The starting design is a 115-residue nanobody that sits across a loop and neighboring strands of its target, a cyclic nucleotide-binding domain-containing protein from Nitrospinaceae. Every structure and binding outcome here is computed, with nothing measured.

The target: MDNHFITFNKDEIIFLEGQSSDCAYIIESGKVGIYREDSLGNRFLVRELGNKELFGEMSLIDKYPRSATAIALKNTRCMIVERSRFDYMTKFHPHFTVSLIKSLTERLRATIARLNKAEPSRKGGLAIKTTVSDYYDIKGG

The starting nanobody: QVQLQESGGGLVQPGGSLRLSCAASGSIDGILGRGWYRQPPGKQREWVATIFANGKTQYADSVKGRFAISRDNAKNTVYLQMNDLKPEDTAVYYCNAHTRLWNSWGQGTQVTVSS

The predicted pose of the binder on its target:
Amino acid sequence: MDNHFITFNKDEIIFLEGQSSDCAYIIESGKVGIYREDSLGNRFLVRELGNKELFGEMSLIDKYPRSATAIALKNTRCMIVERSRFDYMTKFHPHFTVSLIKSLTERLRATIARLNKAEPSRKGGLAIKTTVSDYYDIKGG
Amino acid sequence: QVQLQESGGGLVQPGGSLRLSCAASGSIDGILGRGWYRQPPGKQREWVATIFANGKTQYADSVKGRFAISRDNAKNTVYLQMNDLKPEDTAVYYCNAHTRLWNSWGQGTQVTVSS
Repeated sequence: MDNHFITFNKDEIIFLEGQSSDCAYIIESGKVGIYREDSLGNRFLVRELGNKELFGEMSLIDKYPRSATAIALKNTRCMIVERSRFDYMTKFHPHFTVSLIKSLTERLRATIARLNKAEPSRKGGLAIKTTVSDYYDIKGG
Repeated sequence: QVQLQESGGGLVQPGGSLRLSCAASGSIDGILGRGWYRQPPGKQREWVATIFANGKTQYADSVKGRFAISRDNAKNTVYLQMNDLKPEDTAVYYCNAHTRLWNSWGQGTQVTVSS
């Protein structure tokens, strides 16, 4: 079988922010919550994901640790997308690649909007580094 | 709210071993996983190991085969057995506990691997 599937019970952690990674997931059935945390350890739901949606892909794109925590919100079955398959899809399936670009663009626009609102007087766009606050990540969902 | 208390850090020579402990007290309901992160000098905090509520364990590639995470549910304690320690394992080690809405952290314990 060329496809590998995994199931998660409600409330199981799929991956944690900061973990190393070599795969992404596509939801076949179920629901996944994507969470970020602030500097105090509070978690905020960024997105809820349903059937046919991809998650966990950022670590495959930029090779950094997981940027968020993913938790199953109900019994969930996912297809595992290993790095080699992810690379194949981005190279040979333009609609997949366009979907990734659109998702990243939306996240970027939301971050810019938060930065402009939070510190409009700051030159250079680095205002988020003068506060310990992580507000720009909370509103992305 | 859960409170976490780390212990077991110290100075050890390369090749040596240490066992870290992380005792949890307070509200422990809803914990989905517990783990260890570390912050090497001058670097950002990095993930080391996690034990999930179902008993599954995961490790960073840099510690696989040398570190083992385990738990004692009766004592609400998670352990990190660190073997074959190397100078690059020098860091402040933090334990944590995950719920859906919180990631609670301990205060950290220093591990120094030096000849």

Numbering runs sequentially along each chain, without an antibody scheme. The binder's CDR3 loop, around positions 98 to 103, lies along a target strand and forms backbone hydrogen bonds with its G41 and R43. Binder L32 in CDR1 and F52 in CDR2 rest on the target's hydrophobic I13. Framework residues Y37 and W47, with CDR2's T50 and Q58, meet the target loop from L16 to Q19. Each trial makes several swaps in the best binder so far, the working design.

Trial 1 is H98F/R100P. Binder H98 touches target I13 and L16 and hydrogen-bonds to R43, while binder R100 leans on target Y35. The pair likely disfavors complex formation, and strongly. No reliable bound pose emerges. Phenylalanine cannot make histidine's hydrogen bond and proline constrains the backbone, so either could upset CDR3.

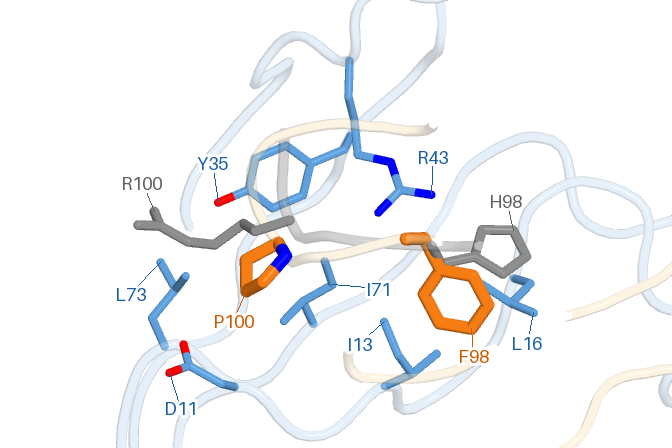
H98F/R100P near target I13, L16, Y35 and R43, with old side chains in gray, new ones in orange and target residues in blue. The close-ups each come from a single predicted structure, whose polar contacts are dashed; the text follows the consensus of the predictions, so the two can differ.

Trial 2 is F52D/T99I. The binder's F52 covers target I13, and its T99 bonds through the backbone to target R43. With these swaps, the binder is predicted to bind worse. I99 keeps the backbone bond, but D52 gives up I13 and brings a negative charge close to target E12, making it the likelier culprit.

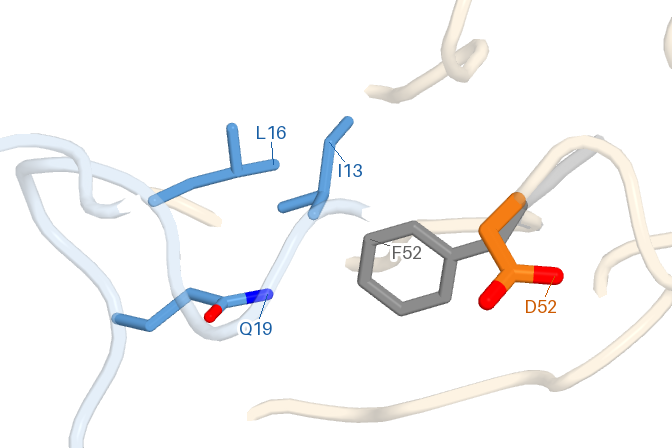
F52D beside target I13, L16 and Q19.

Trial 3 is G33A/H98N/R100I/N103S. Binder G33 grazes target I13, H98 meets target I13, L16 and R43, R100 meets target Y35, and N103 hydrogen-bonds to target E37 and G41. Swap in all four and the nanobody ends up a stronger predicted binder, becoming the working design. N98 and S103 preserve the hydrogen bonds with smaller side chains, A33 makes only light contact, and I100 spreads across target D11, Y35 and I71. Other contacts shift, with binder T50 leaving target L16 to bond to Q19. A snugger fit may explain the gain, though no single swap can claim it.

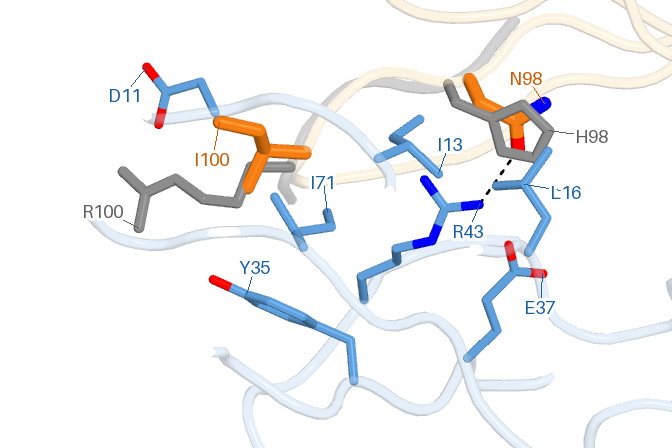
H98N and R100I among target D11, L16, Y35, R43 and I71.

Trial 4 is L32Y/F52I/I100Q/S103E. Binder L32 and F52 both touch target I13, I100 covers the target patch around I71, and S103 bonds to target E37 and G41. In predicted binding, this is a large step backward from the working design. The variant finds no convincing placement, so there are no new contacts to read. Repulsion between binder E103 and target E37 is one possibility, and crowding by Y32 is another.

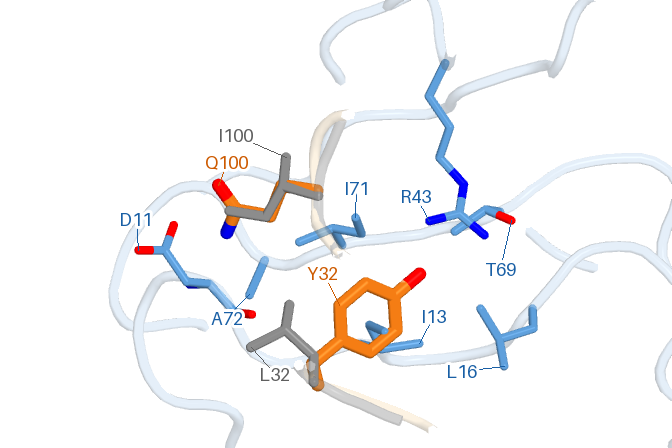
I100Q and L32Y, overlaid on the earlier design's pose, near target D11, I13 and I71.

Trial 5 is T50L/N98Y/T99M/S103I. All four original residues hydrogen-bond to the target: T50 to Q19, N98 and the T99 backbone to R43, and S103 to E37 and G41. For this variant, the expected strength of binding shrinks sharply. Its position on the target is uncertain. Replacing four small polar side chains with bulkier, greasier ones plausibly costs both room and hydrogen bonds.

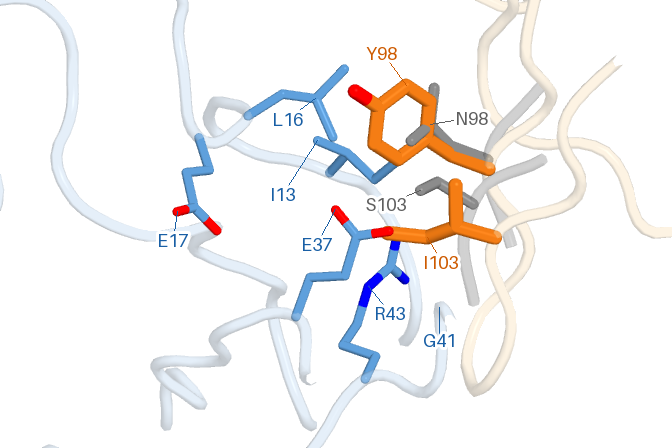
N98Y and S103I with target L16, E37, G41 and R43.

Trial 6 is T50L/I100F. Binder T50 bonds to target Q19, and I100 lies against target D11, Y35 and I71. The combination likely disfavors complex formation by a wide margin. L50 trades the Q19 bond for contact with target L16, F100 leaves D11 and reaches target L73, and binder W47 loses target S20. Extra bulk at either site may disturb the fit, but these modest changes do not fully explain so large a drop.

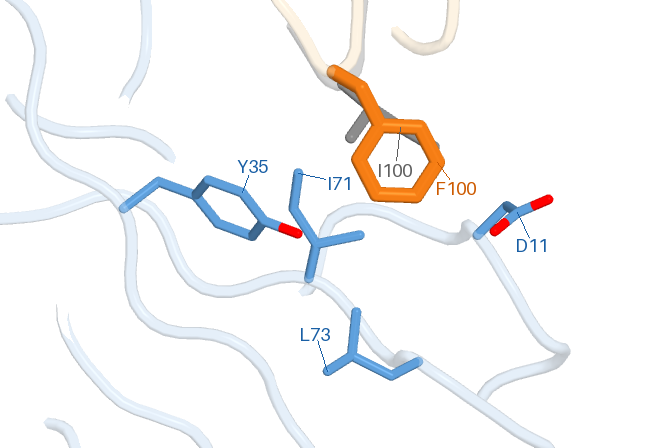
I100F beside target D11, Y35, I71 and L73.

Trial 7 is F52Y/I100A, changing the binder's ring on target I13 and its isoleucine on the I71 patch. With both swaps made, the binder is expected to bind about equally well, and the working design stays. Y52 keeps I13 and adds a hydrogen bond to target Q19, while A100 only brushes target R43 and I71. A gain and a loss may cancel, or both may be small.

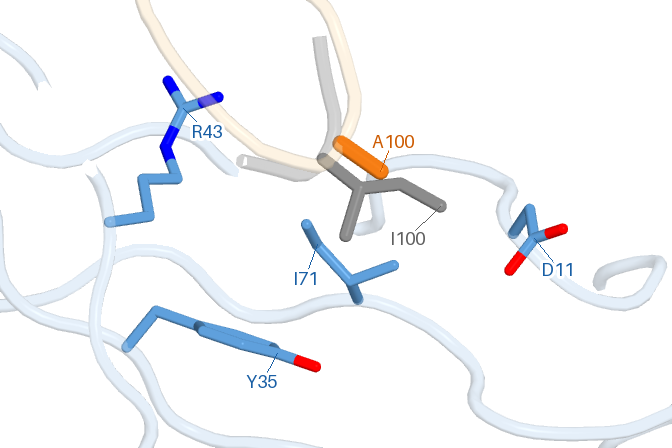
I100A near target D11, Y35, R43 and I71.

Trial 8 is L32Y/F52M/N98L/S103T. Binder L32 and F52 share target I13, while the N98 and S103 side chains bond to target R43 and E37, respectively. Swap these in and the nanobody ends up a far weaker predicted binder. No trustworthy complex appears. Leucine cannot supply N98's side-chain hydrogen bond, and Y32 is again a suspect, but the four effects cannot be separated.

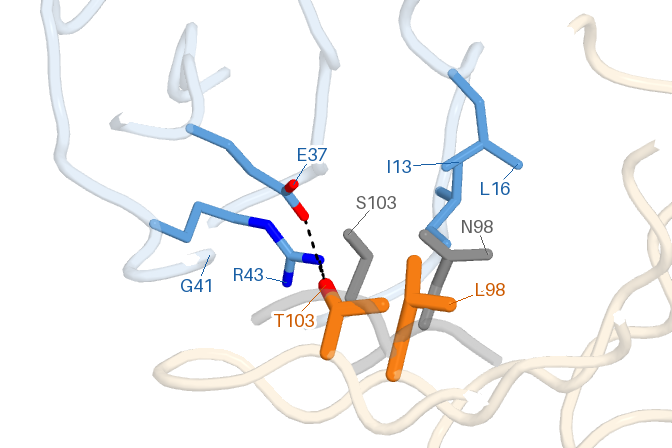
N98L and S103T alongside target L16, E37, G41 and R43.

Trial 9 is T57I/L101Y/W102F/S103N. Binder T57 has no consistent partner, L101 and W102 hold target R43 through their backbones, and S103 bonds to target E37 and G41. In modelled binding, this is neither a gain nor a loss, and the swaps are set aside. Y101 and N103 retain their positions' hydrogen bonds, I57 stays uninvolved, and F102 rests on target N42 instead of bonding to R43. Binder T50 loses its Q19 bond and I100 loses I71. The preserved backbone pairing may be why so much change is tolerated.

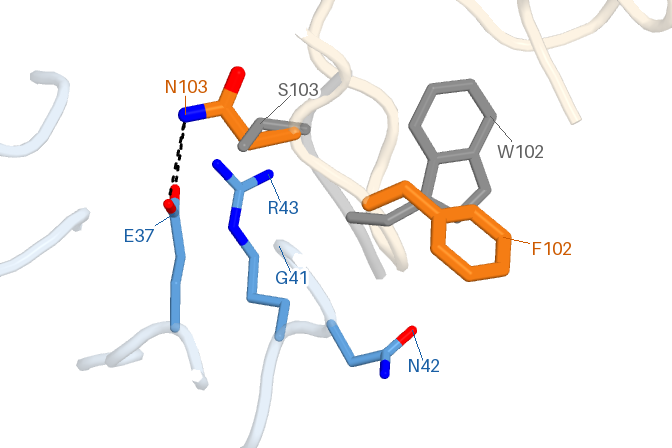
S103N and W102F by target E37, G41, N42 and R43.

Trial 10 is L32Y/A33W/F52I/I100W. The first three binder positions gather around target I13, with A33 just skimming it and L16, while I100 covers the I71 patch. For this variant, predicted binding strength falls steeply. The binding geometry is unresolved. Two tryptophans and a tyrosine may overfill the space, and losing the ring at 52 could contribute.

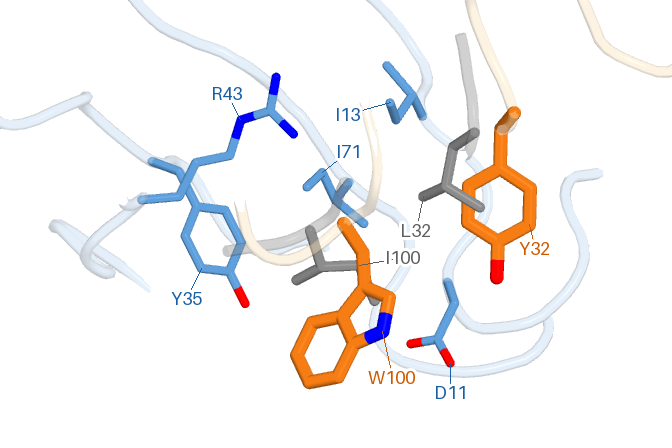
I100W and L32Y near target D11, I13, Y35 and I71.

Trial 11 is L101T/W102R. Both binder residues engage target R43 through backbone hydrogen bonds. The pair likely favors complex formation, and it joins the working design. Both bonds survive, and R102 also touches target G41 and hydrogen-bonds to N42 and the L40 backbone, although binder I100 loses target Y35. Arginine's long reach and hydrogen-bond donors seem well suited to these polar groups, though T101 may help too.

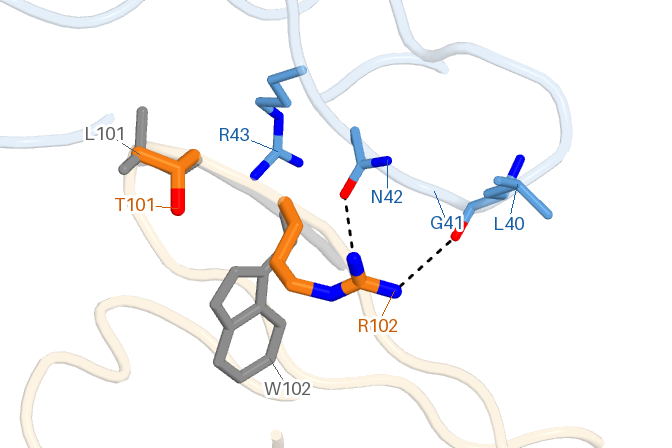
W102R and L101T along target L40, G41, N42 and R43.

Trial 12 is N98D/S103N. Binder N98 touches target L16 and bonds to R43, and binder S103 bonds to target E37 and G41. If these swaps are made, the binder is predicted to bind worse. D98 forms a salt bridge with R43 and N103 keeps both bonds, yet binder Y37 and R102 lose their bonds to target E17 and R43. Since S103N was tolerated in trial 9, suspicion falls on D98, whose salt bridge may not repay the cost of pulling a charge out of water next to L16.

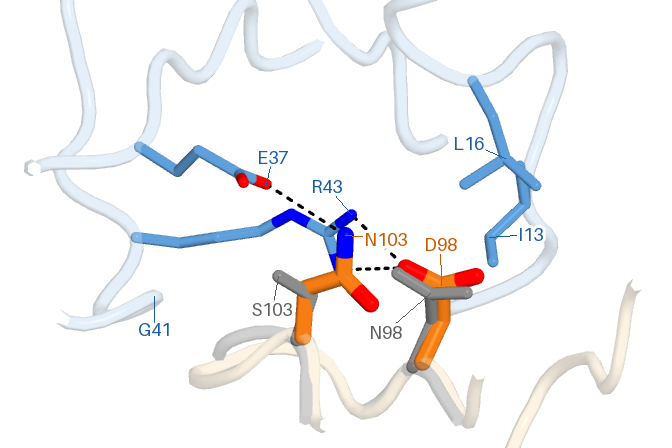
N98D/S103N with target I13, L16, E37 and R43.

Trial 13 is L32V/F52Y/T99N/T101V. Binder L32 and F52 contact target I13, and T99 and T101 make backbone bonds to target R43. Swap in this set and the nanobody is expected to bind much like the working design, which is retained. All those contacts persist, as one might expect for backbone bonds. Y52 again reaches target Q19, but that extra bond brings no clear net gain in this company.

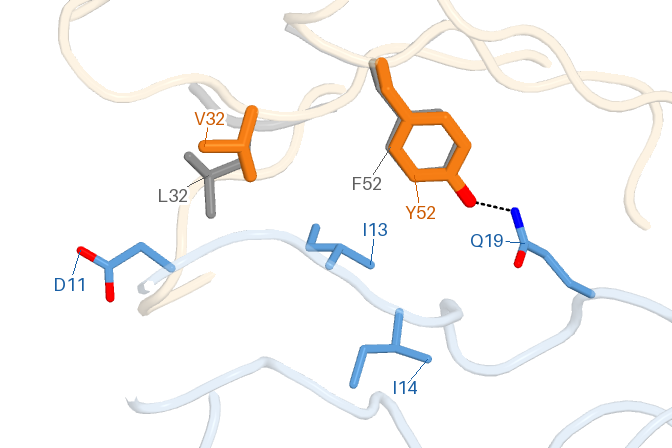
F52Y and L32V around target D11, I13 and Q19.

Trial 14 is L32T/S103L. Binder L32 rests on target I13, and S103 bonds to target E37 and G41. For predicted binding, this is a step backward. T32 makes only glancing contact with target D11 and I13. L103 keeps the G41 backbone bond and touches E37 without bonding to it, while binder R102 loses its bond to target R43. Thinner packing and missing hydrogen bonds could both matter.

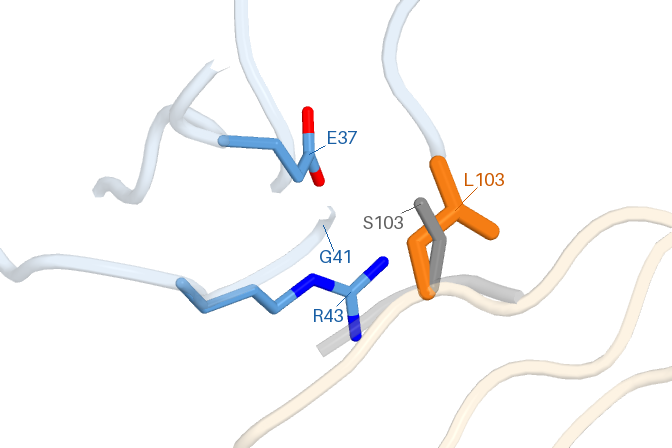
S103L next to target E37, G41 and R43.

Trial 15 is L32K/F52Y, changing two binder residues that lie on target I13. For this variant, the predicted strength of binding grows, and both swaps are kept. K32 still contacts I13, presumably through its long hydrocarbon stem, and Y52 holds I13 while bonding to target Q19. Earlier combinations containing F52Y were neutral, so lysine may contribute, but its contacts do not show how and neither swap is tested alone.

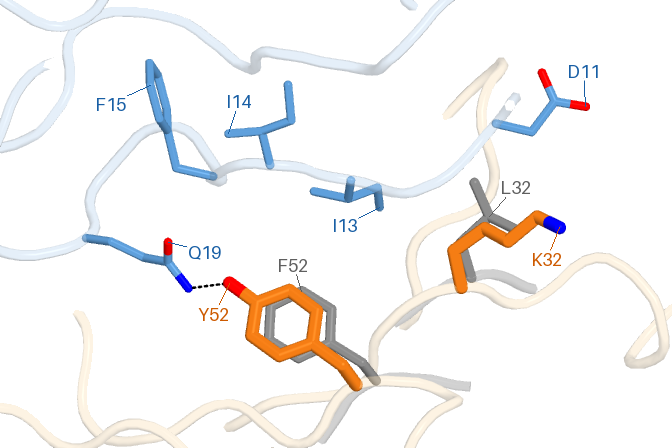
F52Y and L32K around target D11, I13 and Q19.

That last variant is the best overall and is predicted to bind far better than the start. It carries L32K/G33A/F52Y/H98N/R100I/L101T/W102R/N103S.

The final nanobody: QVQLQESGGGLVQPGGSLRLSCAASGSIDGIKARGWYRQPPGKQREWVATIYANGKTQYADSVKGRFAISRDNAKNTVYLQMNDLKPEDTAVYYCNANTITRSSWGQGTQVTVSS

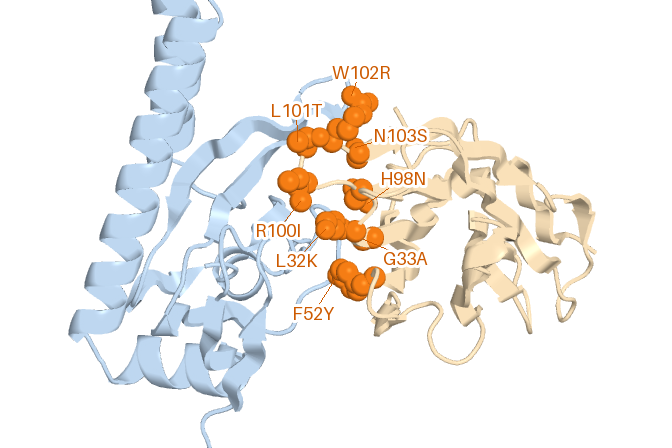
The final complex, with the target in pale blue, the binder in pale orange and side chains that differ from the start as orange spheres.

Against this target, the predictions favor a CDR3 whose backbone pairs with target G41 and R43. Binder positions 99 and 101 work through that backbone and accept several side chains. Their neighbors appear more particular: neutral, polar asparagine at 98 for target R43, arginine at 102 for target L40 and N42, and serine or asparagine at 103 for target E37. Isoleucine suits position 100 against target I71, though alanine is tolerated alongside Y52.

On the target loop, the predictions favor covering I13 with lysine or a medium aliphatic residue at binder position 32 and an aromatic ring at 52. Tyrosine there also joins binder T50 and Q58 in bonding to target Q19, while framework Y37 and W47 hold the same loop.

The disfavored combinations contain aromatic residues at binder positions 32 or 100, leucine at 50, large hydrophobic residues at 98 or 103, or acids at 52, 98 or 103. Each of these came with other swaps, so they are patterns to avoid rather than proven individual causes.